The target is a bacterial SMP-30/Gluconolactonase/LRE-like region domain-containing protein.

Target sequence: MDYRVVTTGLAFPEGPLELPGGDILVTEIRTGVLTRVTPDGTKSTFATTGGGPNGAAIGPDGAIYVAQNGGFEWNEVDFGGEKRVFPGEQPADYIGGQIQRVSPDGSEVTTLYRSCAGIPLKGPNDLVFDAEGNFYFTDHGKNRHRDRDRTGIFYASPDGKMIKEIIFPMEGPNGIGLSPDGRTLYVAETPTARVWAFPLSGPGEVAGRSVLATVPGAPPMNLAMLDSLCVDGDGNVIVATLVHGGVTSVSPDGQTIAHTAVPDILTTNACFGGSDLRTLYVTASTTGQLLAFDNWSTKGLKLAFQA

Starting minibinder sequence: SKEEEEKKELLKELEYLRMVAYVMAWKLGVFGDEEINDIKNRVKEHLKMDVDELKKVYDENVEILQRHADKFQNL

Modelled complex:
Amino acid sequence: MDYRVVTTGLAFPEGPLELPGGDILVTEIRTGVLTRVTPDGTKSTFATTGGGPNGAAIGPDGAIYVAQNGGFEWNEVDFGGEKRVFPGEQPADYIGGQIQRVSPDGSEVTTLYRSCAGIPLKGPNDLVFDAEGNFYFTDHGKNRHRDRDRTGIFYASPDGKMIKEIIFPMEGPNGIGLSPDGRTLYVAETPTARVWAFPLSGPGEVAGRSVLATVPGAPPMNLAMLDSLCVDGDGNVIVATLVHGGVTSVSPDGQTIAHTAVPDILTTNACFGGSDLRTLYVTASTTGQLLAFDNWSTKGLKLAFQA
Amino acid sequence: SKEEEEKKELLKELEYLRMVAYVMAWKLGVFGDEEINDIKNRVKEHLKMDVDELKKVYDENVEILQRHADKFQNL
Repeated sequence: MDYRVVTTGLAFPEGPLELPGGDILVTEIRTGVLTRVTPDGTKSTFATTGGGPNGAAIGPDGAIYVAQNGGFEWNEVDFGGEKRVFPGEQPADYIGGQIQRVSPDGSEVTTLYRSCAGIPLKGPNDLVFDAEGNFYFTDHGKNRHRDRDRTGIFYASPDGKMIKEIIFPMEGPNGIGLSPDGRTLYVAETPTARVWAFPLSGPGEVAGRSVLATVPGAPPMNLAMLDSLCVDGDGNVIVATLVHGGVTSVSPDGQTIAHTAVPDILTTNACFGGSDLRTLYVTASTTGQLLAFDNWSTKGLKLAFQA
Repeated sequence: SKEEEEKKELLKELEYLRMVAYVMAWKLGVFGDEEINDIKNRVKEHLKMDVDELKKVYDENVEILQRHADKFQNL
């Protein structure tokens, strides 16, 4: 399956989403901005958040809700004549973990949450709205020279008035999404390569847990680590797969696993778009690209507040 | 030549393993400061090696990386 390059020159892109009208919004973690990308690849700055905007989602009020990881130290490293950009540890100018709200026109950025029950957020990573108009989000934590955070999964309202930790601890939770019927929460763990399935007995109410799959890597390493995810209309979990490079589709029963290659060791996120939801947009983060797979084998799942 | 092409491919594969090691250091915290600096700077040594030396280094690096990765796949 071949991809096309939508645009280049993005500063460690993440959090793609399709706006009304078909433009793609991406977060640029390195520069602390949200960038609007037209179908022909023209870029413009949508909003400036500072820190490290990671995942993003459209909420019930049409605003963009951002998982703000607070930033990274950044390393530019030459690999065989190609410069690659890699994030590192918590930076000196870290702004704290946050959930931010960006107004629908991009003109205002506000902090919605900085803490839960008096405990600071560390590195929110990804989020998904449910049909109630609330959202689940992961906190991935930050690495420091002498320690690293233990983190979990949260449920919160977009009005800033309710936040609770619903799962703790997890091993570097990253991508998060909901099944088509909204009754299963999927979370990708980075270092373990696990996609977890959490049955929900109601909004924000976890009723159990199981490992949907452990995502395989490629020979000789057989190593995969997981980043963000999206869900298609058939309930397959499509998870961005680090090291292996690309996206991995996991069926709802965990039994069918298929990998689509992207030539970036940090392929970090994906979202569906196009008028028929058959375009899969993918962020290739070390090479600074937004990619697209047209005529994807399945239709995307229409998100709760997607136009 | 045949040997020149084989060396080019091994150097590419070793650069890929360097990227893997760097990602593992960042995401898994498995290497210390000295090892991270060595990973960043190792390319000059590889350029001096012949094909047989490069194959040995490649195999050794894969084994080391797999051992560290296995620790996290069993959590």

All the structures and binding effects described here are computed, and none has been measured.

The first design combines G29E and L65F, and the predicted effect on binding is detrimental. In the binder's loop, G29 only grazes target R148, whereas the glutamate lies against it. On helix 3, phenylalanine meets target M221 as the leucine does. An acid beside an arginine looks reasonable, so the contacts don't explain the loss, and the two swaps can't be separated here. The starting binder remains the parent sequence, the best so far and the one that receives the next swaps.

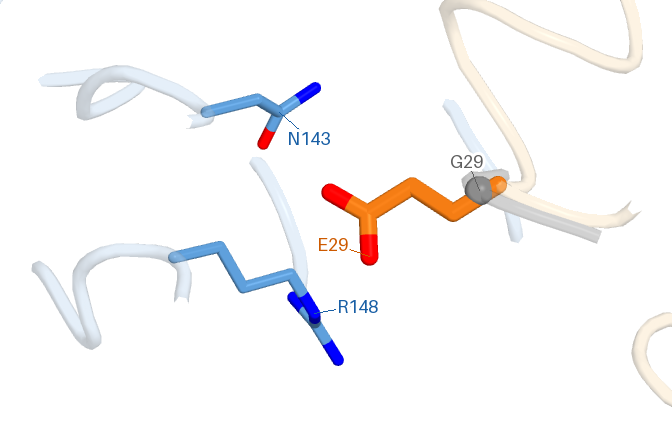
G29E beside target N143 and R148, with the old side chain in gray, the new one in orange and target residues in blue. Each close-up shows one of several predicted models, with close polar atoms joined by dashes; some don't hold up in repeat predictions, and the text doesn't count them.

In the K44E variant, predicted recognition of the target is far better. Position 44 is on helix 2, where neither lysine nor glutamate makes a lasting contact with the target. Elsewhere, binder W26 picks up target F12 while losing its hydrogen bond to the G88 backbone, K27 reaches target L242, and F31 reaches target G88. The benefit is presumably indirect, perhaps through overall charge or the way the helices settle. K44E is carried forward into the parent sequence.

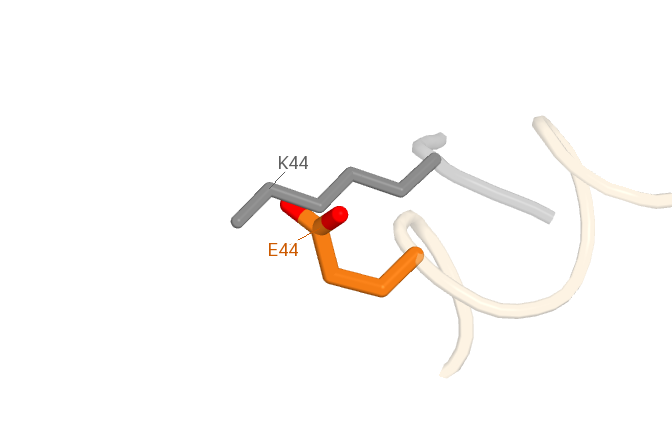
K44E, with no target residue near enough to be drawn.

With F31L and Q66E together, modelled binding suffers. The ring of F31 spreads from the binder's loop across target G88, E89, N143, R144 and H145, and leucine keeps only E89. Position 66, on helix 3, stays against target M221, and the backbone of binder L28 gains a hydrogen bond to target R148. Losing the broad aromatic surface is a plausible cause, although Q66E may contribute.

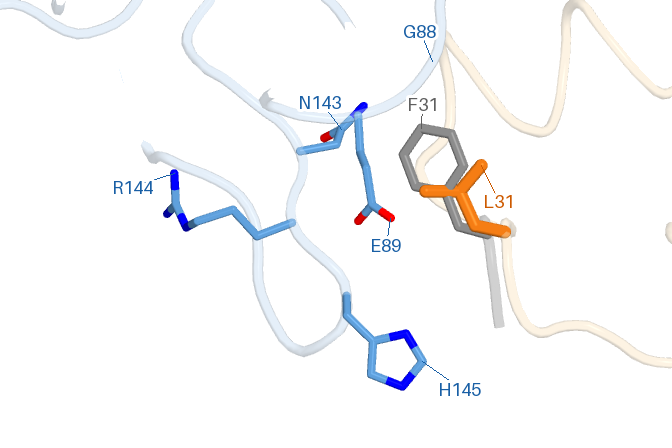
F31L with target G88, E89, N143, R144 and H145.

Following Y16F and E34P, the binder is expected to hold the target about as strongly as before. Removing the hydroxyl from Y16, on helix 1, costs a hydrogen bond to the backbone of target V243, but the phenylalanine rests on target I265, which may compensate. Position 34, on helix 2, has no settled contact either way. Neither swap is kept.

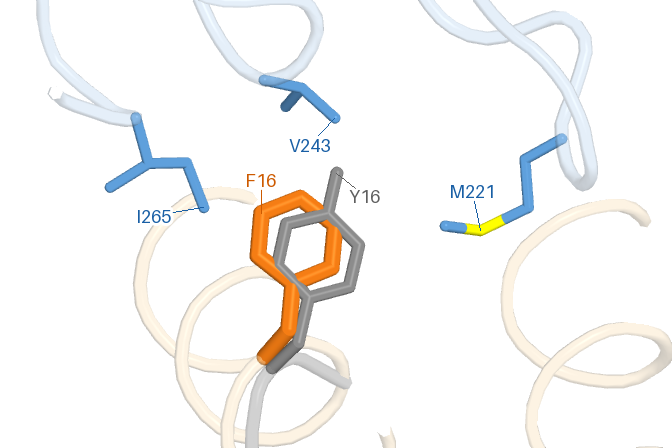
Y16F with target M221, V243 and I265.

The design carrying E15Q and L28R, both on helix 1, is predicted to lose affinity. Glutamine stays on target F79 but lacks the hydrogen bond from E15 to the target's G80 backbone. L28 sits on a hydrophobic patch formed by target P191 and M225, and arginine gives this up while bringing a positive charge close to target R148. Either change could account for the loss.

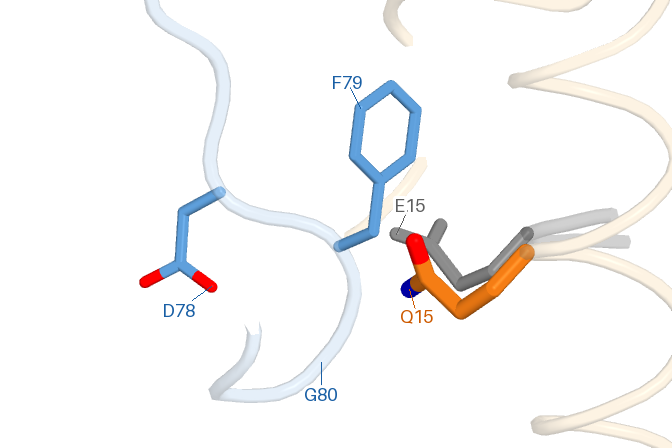
E15Q with target D78, F79 and G80.

Next come E15Y and L75Y, and this design is computed to bind far more weakly than the parent sequence. Y15 leans on target F79 and G80 without the hydrogen bond. At the binder's C terminus, Y75 preserves both the contact with target E171 and the backbone hydrogen bond to target R194. Binder F31 also slips off target R144 and H145. The local change is clearer at position 15, but neither swap is isolated.

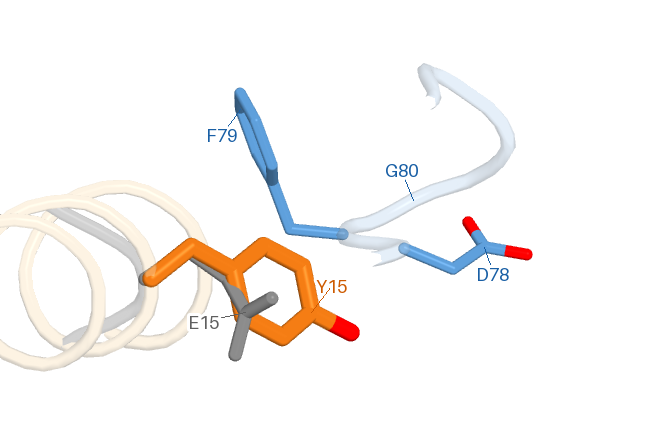
E15Y with target D78, F79 and G80.

The predicted effect of Q66M is roughly neutral. Glutamine and methionine both lie against target M221, and binder V62 now touches it too. A more hydrophobic side chain seems to add little here, and the parent sequence keeps Q66.

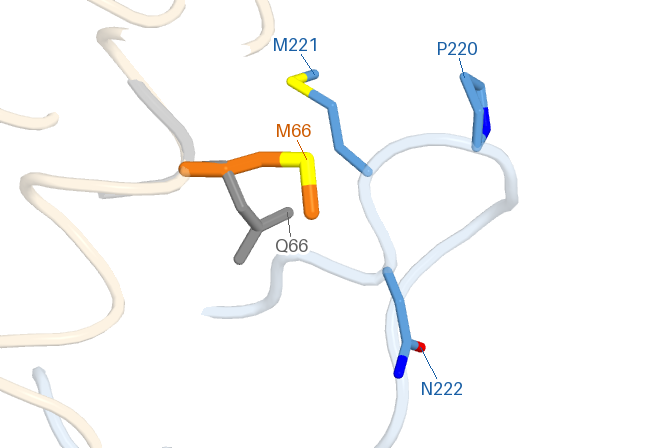
Q66M with target P220, M221 and N222.

In the variant with E15D and R18G, modelled recognition is far poorer. The shorter aspartate retains both target F79 and the hydrogen bond to G80. One turn along helix 1, R18 lies across target F79 and hydrogen bonds to the backbone of target D78, whereas glycine scarcely reaches F79. Binder F31 also loses target G88, E89 and N143. R18G is the likelier cause, since glycine both removes contacts and tends to destabilize a helix, but the pair can't establish that.

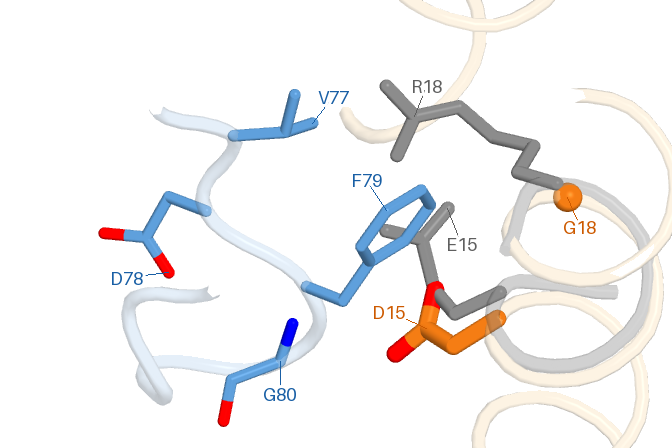
E15D and R18G with target V77, D78, F79 and G80.

With L65M, predicted binding declines. Methionine still meets target M221, but binder Y22 loses target F79, and F31 loses target R144 and H145. The branched leucine may help seat helix 3 in a way that supports the rest of the interface.

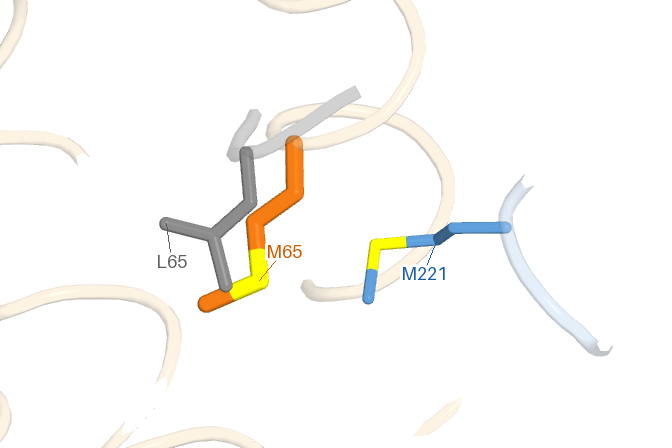
L65M beside target M221.

Following G29L, the binder is predicted to bind far more weakly. It can't be placed on the target with any confidence, so there are no new contacts to interpret. In the parent sequence, G29 sits just past helix 1 and only brushes target N143 and R144. The turn may need a backbone conformation that glycine adopts easily, or it may have little room for a side chain.

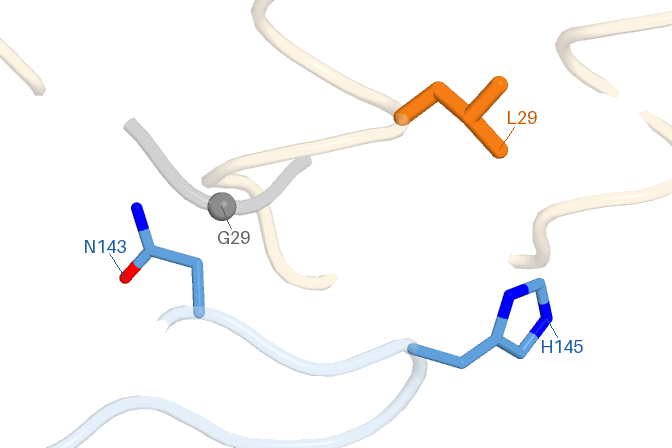
G29L laid onto the parent sequence's pose, with target N143 and H145.

The L65F variant, now without G29E, is expected to lose affinity. The ring keeps target M221, while binder W26 trades target F12 for a hydrogen bond to the G88 backbone, and F31 leaves target G88 and E89. As with methionine, the local contact survives and distant ones shift, which suggests that leucine's shape matters beyond its hydrophobicity.

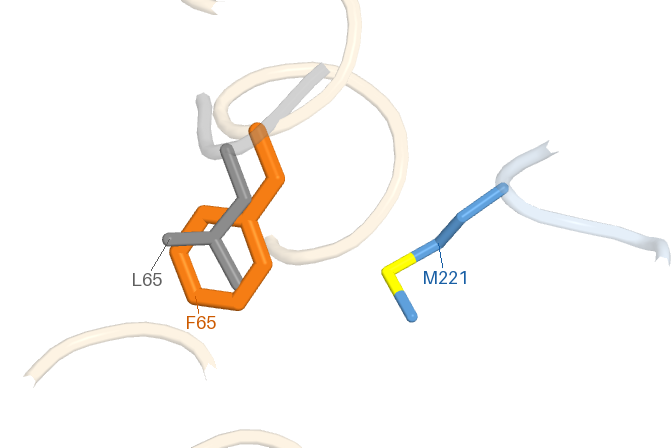
L65F beside target M221.

The next swap is G32Y, and this design is modelled to bind about as strongly as the parent sequence. G32, in the loop, hardly reaches target H145. Tyrosine lies against both H145 and target E89, and hydrogen bonds to the latter. However, neighboring F31 loses target R144 and H145, and Y22 loses target N75, so the gains and losses may cancel. The swap is not kept.

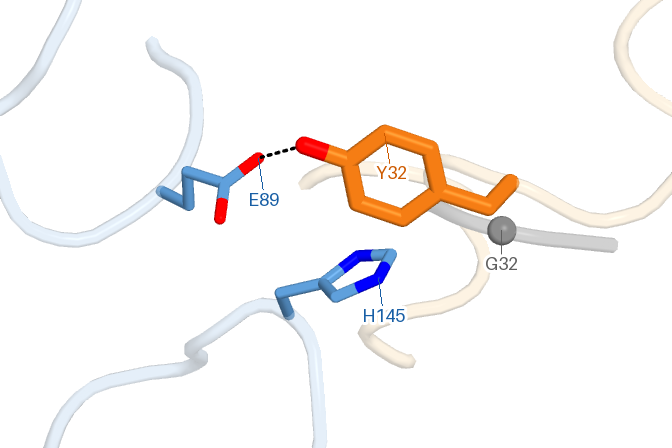
G32Y with target E89 and H145.

The computed effect of L28Y with G32A is favorable. Tyrosine occupies the same target P191 and M225 patch as leucine, offering a broader surface without arginine's charge. Alanine makes fuller contact with target H145 than glycine does and, unlike Y32, leaves the contacts of F31 intact. Binder V23 also gains target M225. Either swap could supply the benefit, and both join K44E in the parent sequence.

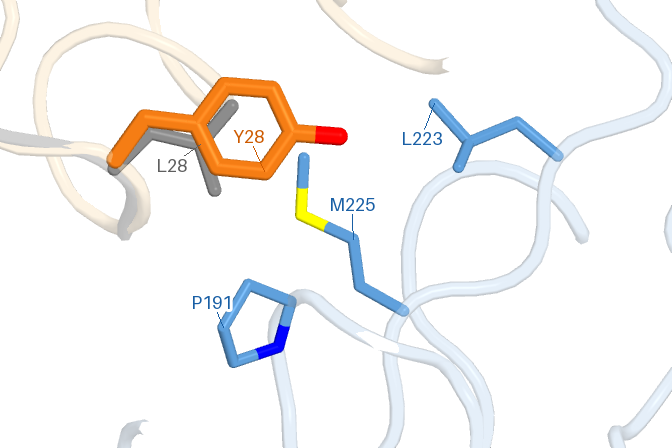
L28Y with target P191, L223 and M225.

In the design with Y16L and G29T, predicted recognition is far poorer. In this parent sequence, Y16 both hydrogen bonds to the backbone of target V243 and rests on target I265, and leucine holds neither. Threonine at 29 touches target H145, while binder W26 loses target F12 and K27 loses target L242. The missing ring and the missing glycine are both plausible causes.

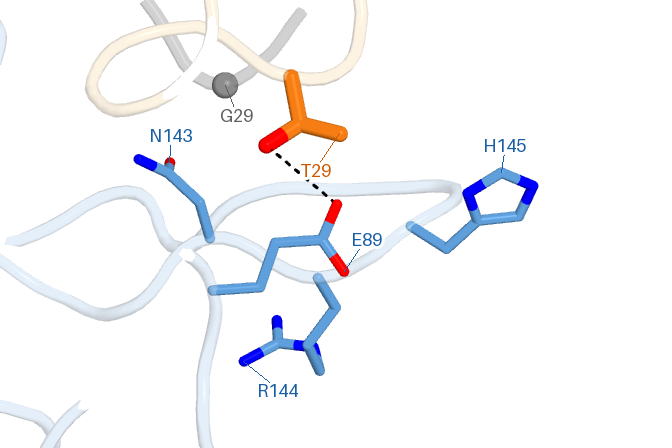
G29T with target E89, N143, R144 and H145.

With G29F alone, modelled binding suffers badly. Where glycine only skims the target, phenylalanine contacts N143, R144, R146, D147 and R148. Yet binder F31 and A32 both lose target H145, and K27 loses target L242. A side chain here probably distorts the binder's loop at a cost that the added contacts don't repay.

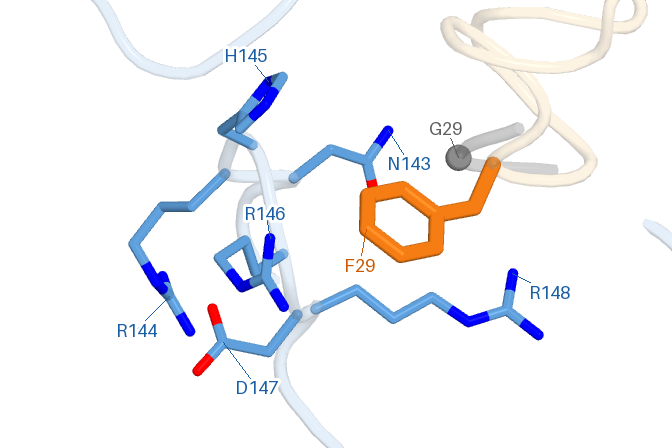
G29F with the target loop from N143 to R148.

The best design overall carries K44E, L28Y and G32A. It has a confidently modelled interface and is predicted to bind far better than the starting binder.

Its sequence: SKEEEEKKELLKELEYLRMVAYVMAWKYGVFADEEINDIKNRVEEHLKMDVDELKKVYDENVEILQRHADKFQNL

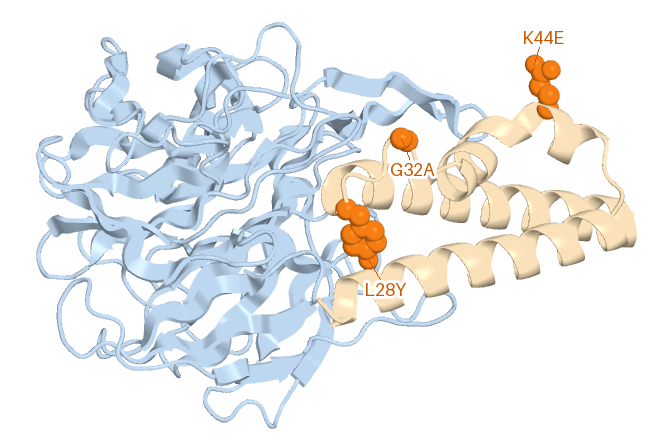
The whole final complex, with the target in pale blue, the binder in pale orange and the side chains from L28Y, G32A and K44E as orange spheres.

The predictions favor a binder that lays helix 1 across a largely hydrophobic surface of the target. Binder M19, V20, Y22, V23 and W26 together cover target F79, F86, V243, I265 and L266, and K27 hydrogen bonds to target H140, although none of these positions is varied here. Around them, the favored design has E15 and R18 bonding to the target backbone at G80 and D78, an aromatic ring at 16, and a large uncharged side chain at 28 against target P191 and M225. In the loop, the predictions prefer glycine at 29 and phenylalanine at 31, with alanine at 32 doing well alongside Y28. They favor leucine at 65 against target M221, accept glutamine or methionine at 66, and strongly prefer glutamate to lysine at 44, away from the interface.

The clearest things to avoid are a bulky residue at 29 and methionine or phenylalanine at 65. Paired swaps also argue, less directly, against arginine at 28, glycine at 18, losing the hydrogen bond at 15, and removing the rings at 16 and 31. Extra contacts at one position bring no predicted gain in the designs where they pull F31 off the target's loop around H145.